User: What chemical problem does this site on the ribonuclease VapC pose for a nanobody?

Reply: Its helices and loops mix greasy side chains with charged ones and exposed backbone, so a binder must cover nonpolar surface without stranding polar groups. All structures and binding effects here come from computation, not measurement.

User: Here is the target: MTIFFDTNVLVYAQGPGIKGDKARQALTDGGVISVQVVNEFANVLRRKFRLEWNIVAAAVADVRELFDSIRPVDIETHEAAIALAEAHGFSFYDSLIVASALQAGCETLLTEDLQAGRRIDSLVVVNPFAADR

And the starting nanobody, our first baseline, numbered sequentially like the target: QVQLQESGGGLVQAGGSLRLSCAASGSIEFFILVGWYRQAPGKQREFVAISIGGVIEYAGSVKGRFTISRDNAKNTVYLQMNSLEPEDTAVYYCNVGRTLGWYWGQGTQVTVSA

Modelled complex:
């Protein structure tokens, strides 16, 4: 099973509490992300957590070690994202994440932001932070 | 591999103070996250204090009484605990993280008598 991770999972993994625990557990076996996810993560580390650039670079290197694949974002991904935004009403940046996950052949997208259980072609959106029933 | 050594626990009367220390050693060049958790008998481990870069957060039950700090030169994290209450009795665990790796100490007992 190939899992694509949205940025918010990486960000929650840096913090305490139940969401932090769930994010860290979800990341245990790695998976797939895109350069967009890495860029957004670096931005959060810099702006929200005020880490110096040398530390941000080291943290991004750690992310690269965990993930089997970090996908580029190219014009084909951009075009697919436009089509997904039109078809599904996602925000454009969410559509880029979905497009990247589909192009990578992932079966699952882990994120807080999209509706859990939603299926886009072969991809299922899962919210790892949803409360257990 | 990171190893954490907590110290400074013990028995104290209500209203008293303790300072916990957590010295980190091993093959790690930096920590993004440093924190303290505690586990009282019969309860789940709970968040006490965390520092992520320059952002500090405390559990509501300890805010204003506990202070987390770190000394980067000594690679040591501290928890200053003031105005201790019997409800603070627990094993306190040091926690550090490097991006996606989280490491825990063995714990130190803090006991607050009435």
């Amino acid at each position: 099973m190939t899992i694509f991770f949205d940025t918010n999972v990486l960000v929650y993994a840096q913090g305490p509490g139940i969401k932090g625990d769930k994010a860290r557990q979800a990341l245990t076996d790695g998976g797939v992300i895109s350069v967009q996810v890495v860029n957004e993560f670096a931005n959060v580390l810099r702006r929200k957590f005020r880490l110096e650039w040398n530390i941000v670079a080291a943290a991004v290197a750690d992310v690269r070690e965990l993930f089997d694949s970090i996908r580029p974002v190219d014009i084909e991904t951009h075009e697919a994202a436009i089509a997904l935004a039109e078809a599904h009403g996602f925000s454009f940046y969410d559509s880029l994440i979905v497009a990247s996950a589909l192009q990578a052949g992932c079966e699952t997208l882990l994120t807080e932001d999209l509706q859990a259980g939603r299926r886009i072609d072969s991809l299922v959106v899962v919210n790892p932070f949803a409360a257990d029933r | 591999q990171v190893q954490l050594q907590e110290s400074g626990g013990g028995l104290v009367q209500a209203g008293g103070s303790l300072r916990l220390s957590c010295a980190a050693s091993g093959s790690i060049e930096f920590f993004i996250l440093v924190g303290w958790y505690r586990q009282a008998p019969g309860k789940q481990r709970e968040f006490v204090a965390i520092s992520i870069g320059g952002v500090i957060e405390y559990a509501g039950s300890v805010k204003g009484r506990f202070t987390i700090s770190r000394d980067n030169a000594k690679n040591t994290v501290y928890l200053q605990m003031n105005s201790l209450e019997p409800e603070d009795t627990a094993v306190y665990y040091c926690n550090v993280g490097r991006t996606l790796g989280w490491y825990w100490g063995q714990g130190t007992q803090v006991t607050v008598s009435a």

Should I expect W102Q to boost binding?

Reply: Yes, a boost is predicted. In CDR3, Trp102 lies against target Gly15 and Arg24, while glutamine keeps only Arg24. Binder Ile32 also gains target Gln14. A smaller polar side chain may suit the charged neighbor better. This becomes the baseline.

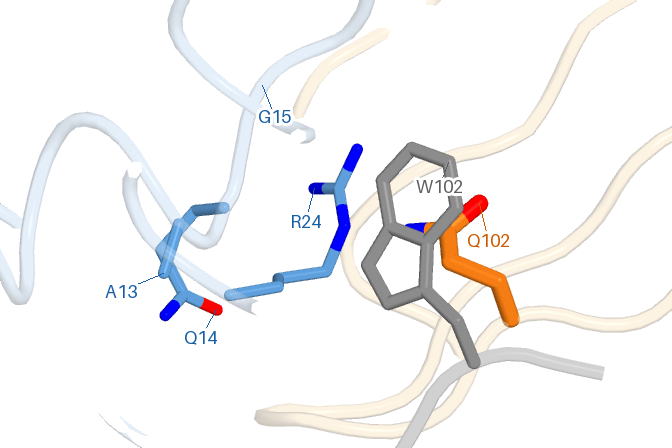
W102Q near target Gly15 and Arg24, with the old side chain gray, the new one orange and target residues blue. Here and below, any dashes link polar atoms that lie close in one sampled model; some don't hold up in repeat predictions, and the text doesn't count them.

User: Is L100F+G101R bad news for binding?

Reply: No, predicted binding rises. Leu100 touches target Leu66, and phenylalanine extends that to Ala13, Leu27, Asp62 and Val63. Position 101 has no steady partner before or after. Wider nonpolar coverage may help, but neither replacement is tested alone. Both carry forward.

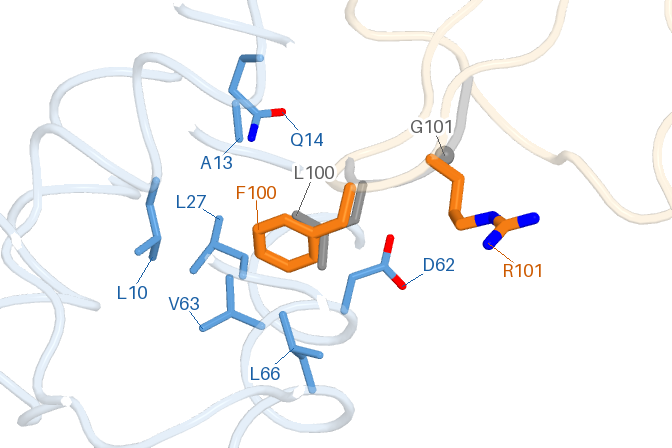
L100F+G101R with target Ala13, Leu27, Asp62, Val63 and Leu66.

User: Would F30L+I32L+G54V outcompete the baseline?

Reply: Plausibly not; they look evenly matched. In CDR1, Leu30 trades target Ala59 for Asn54, and Leu32 adds target Leu45, Ile55 and Ala59. In CDR2, Val54 keeps glycine's backbone hydrogen bond to target Phe49 and adds contact with Arg50. The extra contacts bring no evident gain, so the baseline stays.

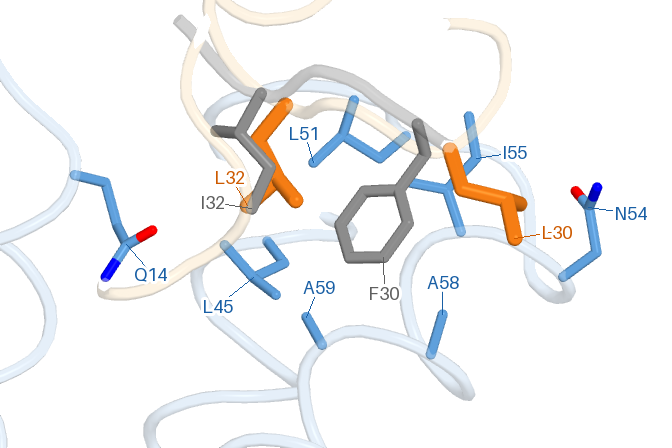
F30L and I32L with target Leu45, Leu51, Asn54 and Ile55.

User: Does L33P+T99H sacrifice binding strength?

Reply: Yes, predicted strength falls sharply, and no reliable bound arrangement emerges. In the baseline, Leu33 meets target Pro16, and Thr99 hydrogen-bonds to target Gln14 and Asp62. Proline could distort CDR1, or histidine could crowd threonine's niche.

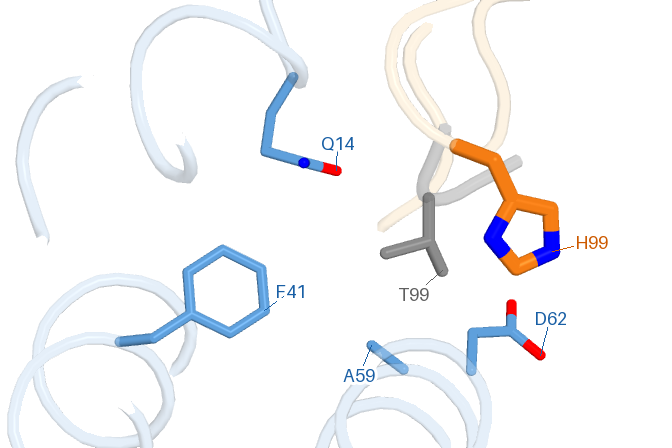
T99H laid onto the baseline's pose, near target Gln14, Phe41, Ala59 and Asp62.

User: True or false: G53N+F100V binds less tightly than the baseline.

Reply: True, far less tightly in the prediction. Asn53 hydrogen-bonds to the backbone of target Phe49, which glycine only grazes, but binder Gly54 loses its own bond there. Val100 gains target Arg24 while giving up Ala13, Asp62 and Val63. Either a displaced CDR2 or valine's short reach could be responsible.

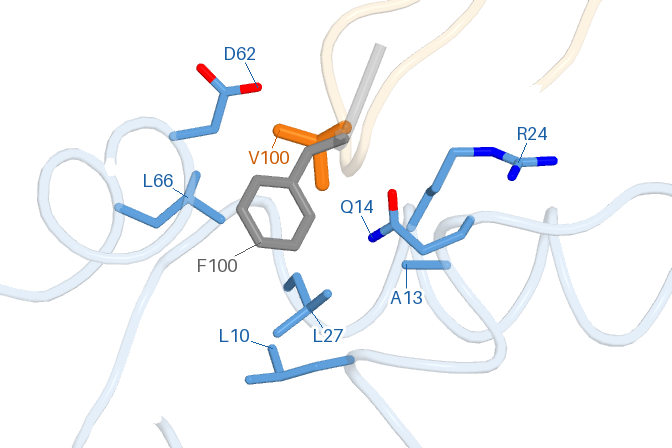
F100V with target Ala13, Arg24, Leu27 and Leu66.

User: Is F30H an upgrade?

Reply: No, more of a predicted sidegrade. Phe30 covers target Ile55, Ala58 and Ala59, whereas histidine keeps only Ala58. That coverage seems dispensable here, and the baseline stands.

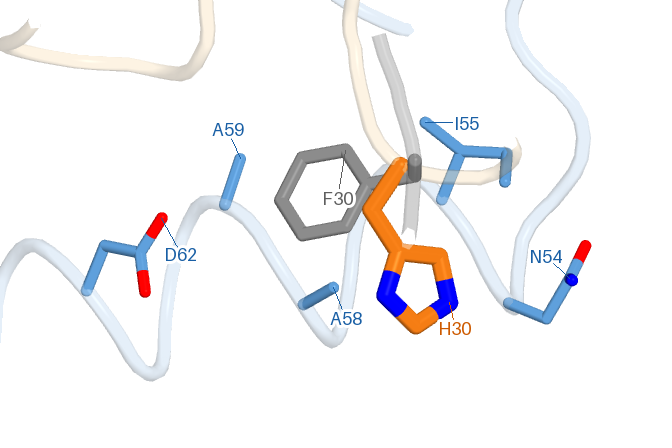
F30H with target Ile55, Ala58 and Ala59.

User: Should I expect I50V+F100L to boost binding?

Reply: Yes, a boost is likely. Val50 retains isoleucine's contact with target Pro16. Leu100 swaps phenylalanine's broad footprint for target Arg24 and Leu66, while binder Ile32 gains target Leu45 and binder Leu33 gains target Gly15. The nanobody may settle better overall, and position 100 evidently needs no ring. This is the new baseline.

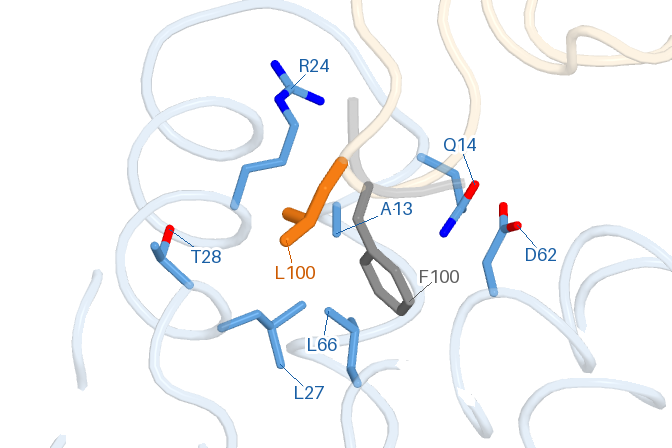
F100L with target Arg24, Leu27 and Leu66.

User: Is G54N+R98N bad news?

Reply: Yes, predicted binding suffers. Asn54 preserves the backbone bond to target Phe49 and reaches Arg50. But Arg98's salt bridge to target Asp62 disappears, along with its contacts to Ala58 and Ala59, leaving the short, neutral asparagine just brushing target Gln14. The lost charge pair is the likelier cause.

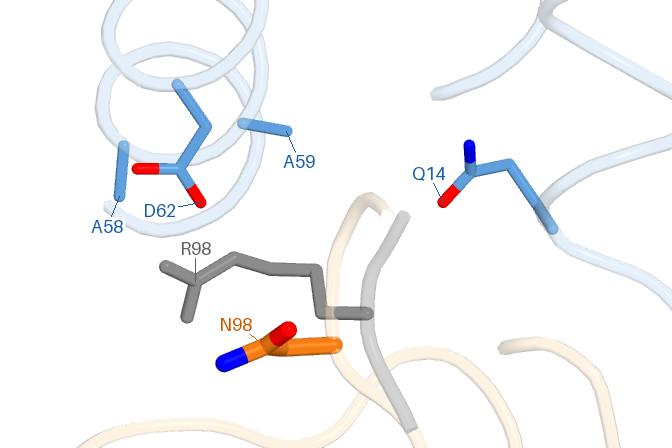
R98N with target Gln14, Ala58, Ala59 and Asp62.

User: Would L33I+G53L+R101K outcompete the baseline?

Reply: No, it is predicted to lose badly, with no trustworthy binding pose. In the baseline, Leu33 rests on target Gly15 and Pro16, Gly53 skims target Phe49 and Leu51, and Arg101 now forms salt bridges with target Asp62 and Glu65. Lysine retains the charge, so altered shape is a suspect, but the replacements cannot be separated.

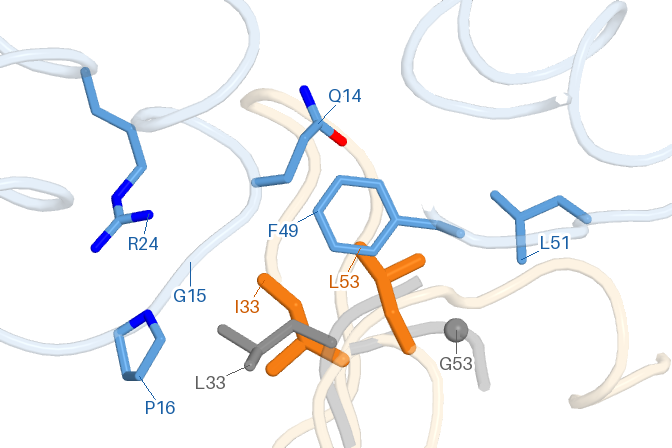
L33I and G53L with target Gly15, Pro16, Phe49 and Leu51.

User: Does E29Y+I52M+G54I sacrifice binding strength?

Reply: No, computed strength improves. Glu29 hardly reaches target Asn54 and Ile55, whereas tyrosine lies against both and hydrogen-bonds to Asn54. Flexible Met52 keeps target Phe49 and exchanges Pro16 for Gln14 and Gly15. Ile54 retains the backbone bond and adds side-chain contact with target Phe49 and Arg50. Any of these could contribute, and all join the baseline.

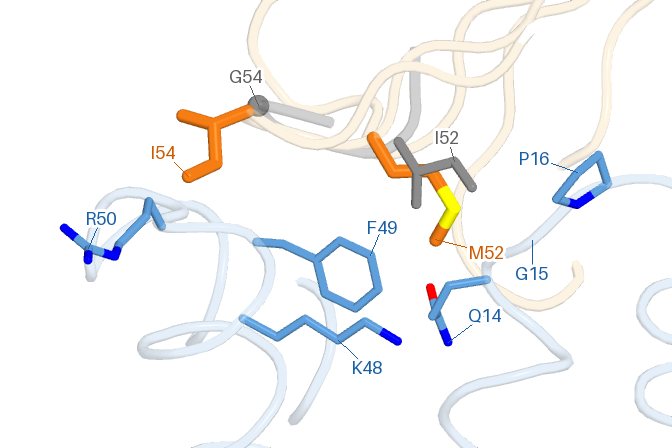
I52M and G54I with target Gln14, Gly15, Phe49 and Arg50.

User: True or false: M52S+V55W binds less tightly than the baseline.

Reply: True, the predicted drop is large. Ser52 hydrogen-bonds to the backbone of target Phe49 but abandons methionine's contacts with Gln14 and Gly15. Trp55 touches the same target residues as valine, Lys48 and Phe49. The new bond may not repay the lost packing, or tryptophan may be too bulky.

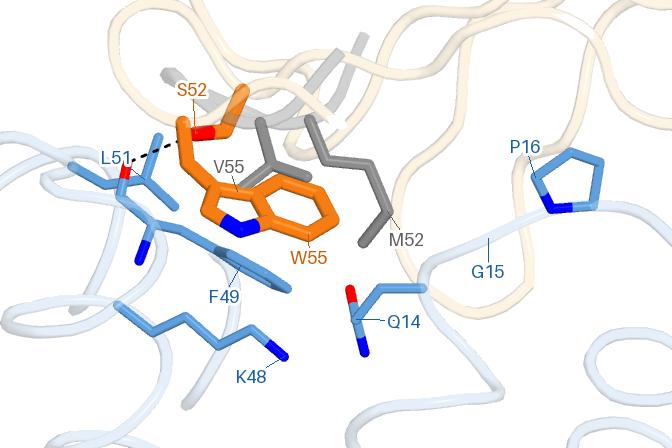
M52S+V55W with target Gln14, Gly15, Lys48 and Phe49.

User: Is Q102D an upgrade?

Reply: No, a large predicted downgrade. Gln102 leans on target Arg24, but aspartate finds no steady partner despite its complementary charge. Binder Tyr37 also loses its hydrogen bond to the backbone of target Gly17. Aspartate may be too short, and costly to strip of water.

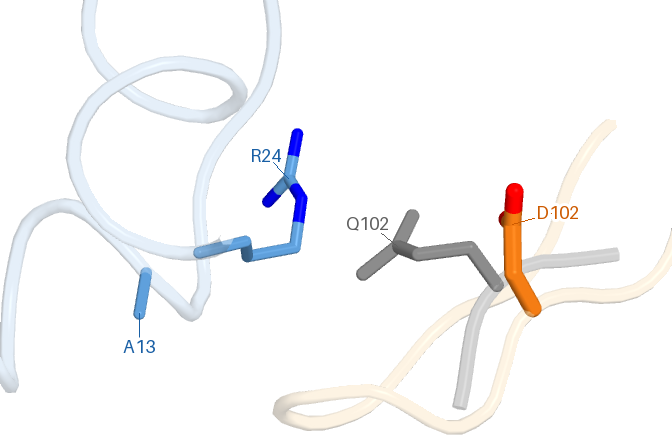
Q102D with target Ala13 and Arg24.

User: Should I expect M52L+T99G to boost binding?

Reply: No, expect a decline. Leu52 holds target Phe49 but loses Gln14 and Gly15. Gly99 keeps the backbone bond to target Gln14 but lacks threonine's hydroxyl, and the other bonds to Gln14 and Asp62 vanish. Either loss could matter.

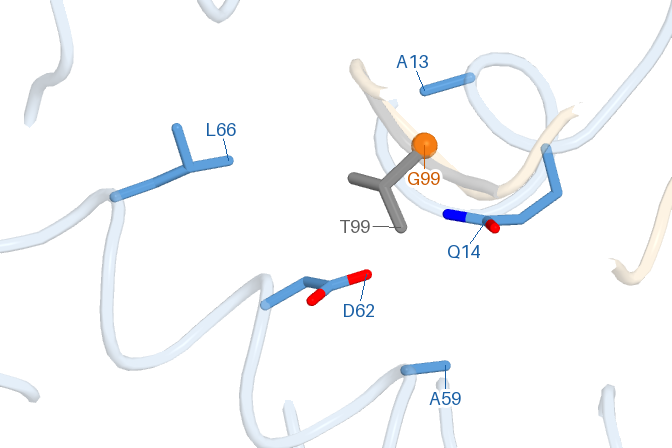
T99G with target Gln14, Ala59 and Asp62.

User: Is F30Y+L33I+R101W bad news?

Reply: Yes, modelled binding suffers heavily. Tyr30 gains a hydrogen bond to target Asp62, and Ile33 keeps leucine's partners. However, Trp101 forfeits the salt bridges to target Asp62 and Glu65, and binder Tyr29 loses its hold on target Asn54 and Ile55. Removing a positive charge beside acidic residues plausibly contributes.

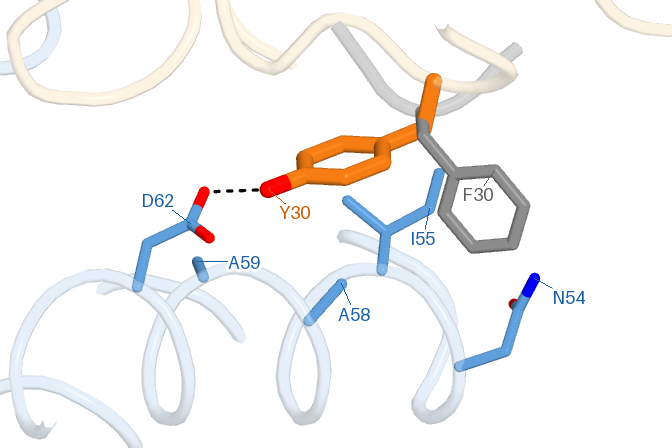
F30Y with target Ile55, Ala58 and Asp62.

User: Would F30H+I32H outcompete the baseline?

Reply: No, it is expected to lose by a wide margin. His30 keeps target Ile55 but drops Asn54. His32 hydrogen-bonds to target Gln14 while losing isoleucine's contacts with Leu45 and Ile55. Since F30H alone is neutral on an earlier baseline, suspicion falls on the polar ring at position 32, facing a greasy patch.

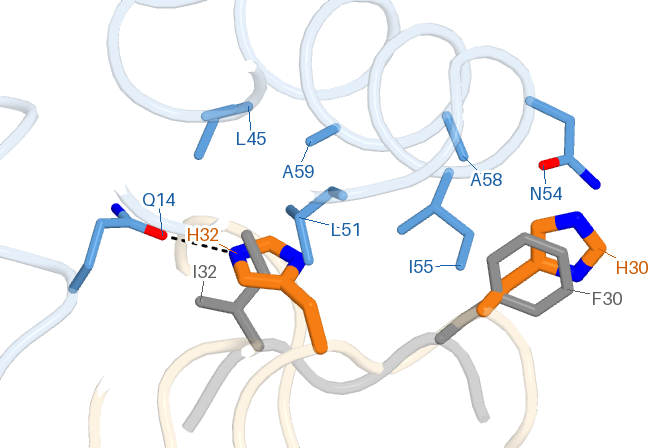
F30H+I32H with target Gln14, Leu45, Leu51 and Ile55.

User: Does Y29W+L33I sacrifice binding strength?

Reply: Yes, a great deal of predicted strength. Trp29 lacks tyrosine's hydroxyl and holds neither target Asn54 nor Ile55. Ile33 still meets target Gly15 and Pro16, yet binder Ile32 loses target Leu45 and Ile55. Every variant with L33I fares very poorly, though it never appears alone.

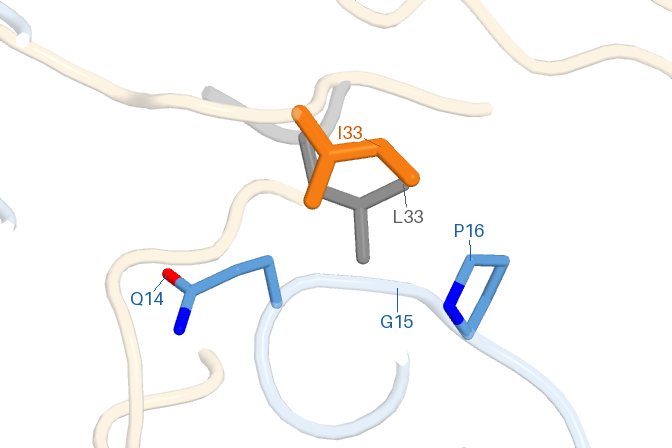
L33I with target Gln14, Gly15 and Pro16.

User: Which design comes out best, and what does this target want?

Reply: The best carries E29Y+I50V+I52M+G54I+G101R+W102Q, with position 100 back at leucine. It has a confidently modelled interface and is predicted to bind far better than the start: QVQLQESGGGLVQAGGSLRLSCAASGSIYFFILVGWYRQAPGKQREFVAVSMGIVIEYAGSVKGRFTISRDNAKNTVYLQMNSLEPEDTAVYYCNVGRTLRQYWGQGTQVTVSA

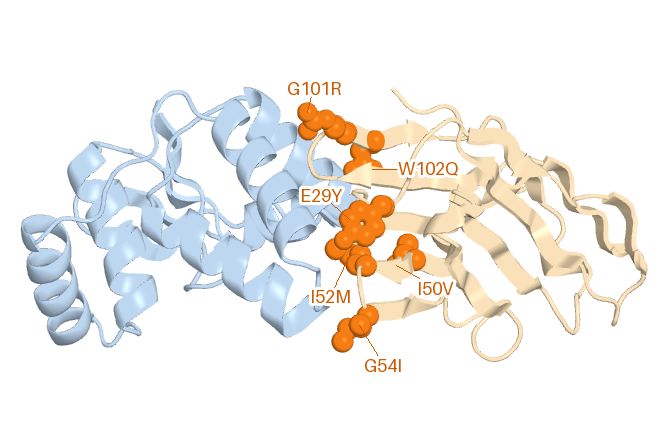
The final complex, target pale blue and binder pale orange, with side chains that differ from the start as orange spheres.

The predictions favor nonpolar side chains in CDR1 and CDR2: Ile32 against target Leu45, Leu51 and Ile55, Leu33 and Val50 against target Pro16, and Met52, Ile54 and Val55 around target Phe49, with the backbone bond from position 54 intact. Binder Tyr29 adds a hydrogen bond to target Asn54, while position 30 is more forgiving.

In CDR3, they favor Arg98 and Arg101 facing target Asp62, with the latter also reaching Glu65, and a small hydroxyl-bearing Thr99 between target Gln14 and Asp62. Leu100 covers target Leu66, and neutral Gln102 suits target Arg24.

They argue against aspartate at binder position 102 and, less certainly because the replacements come in groups, against removing either arginine, putting a polar residue at 32, replacing Leu33 or enlarging Gly53. A new hydrogen bond is no assurance of a gain when existing packing is lost with it.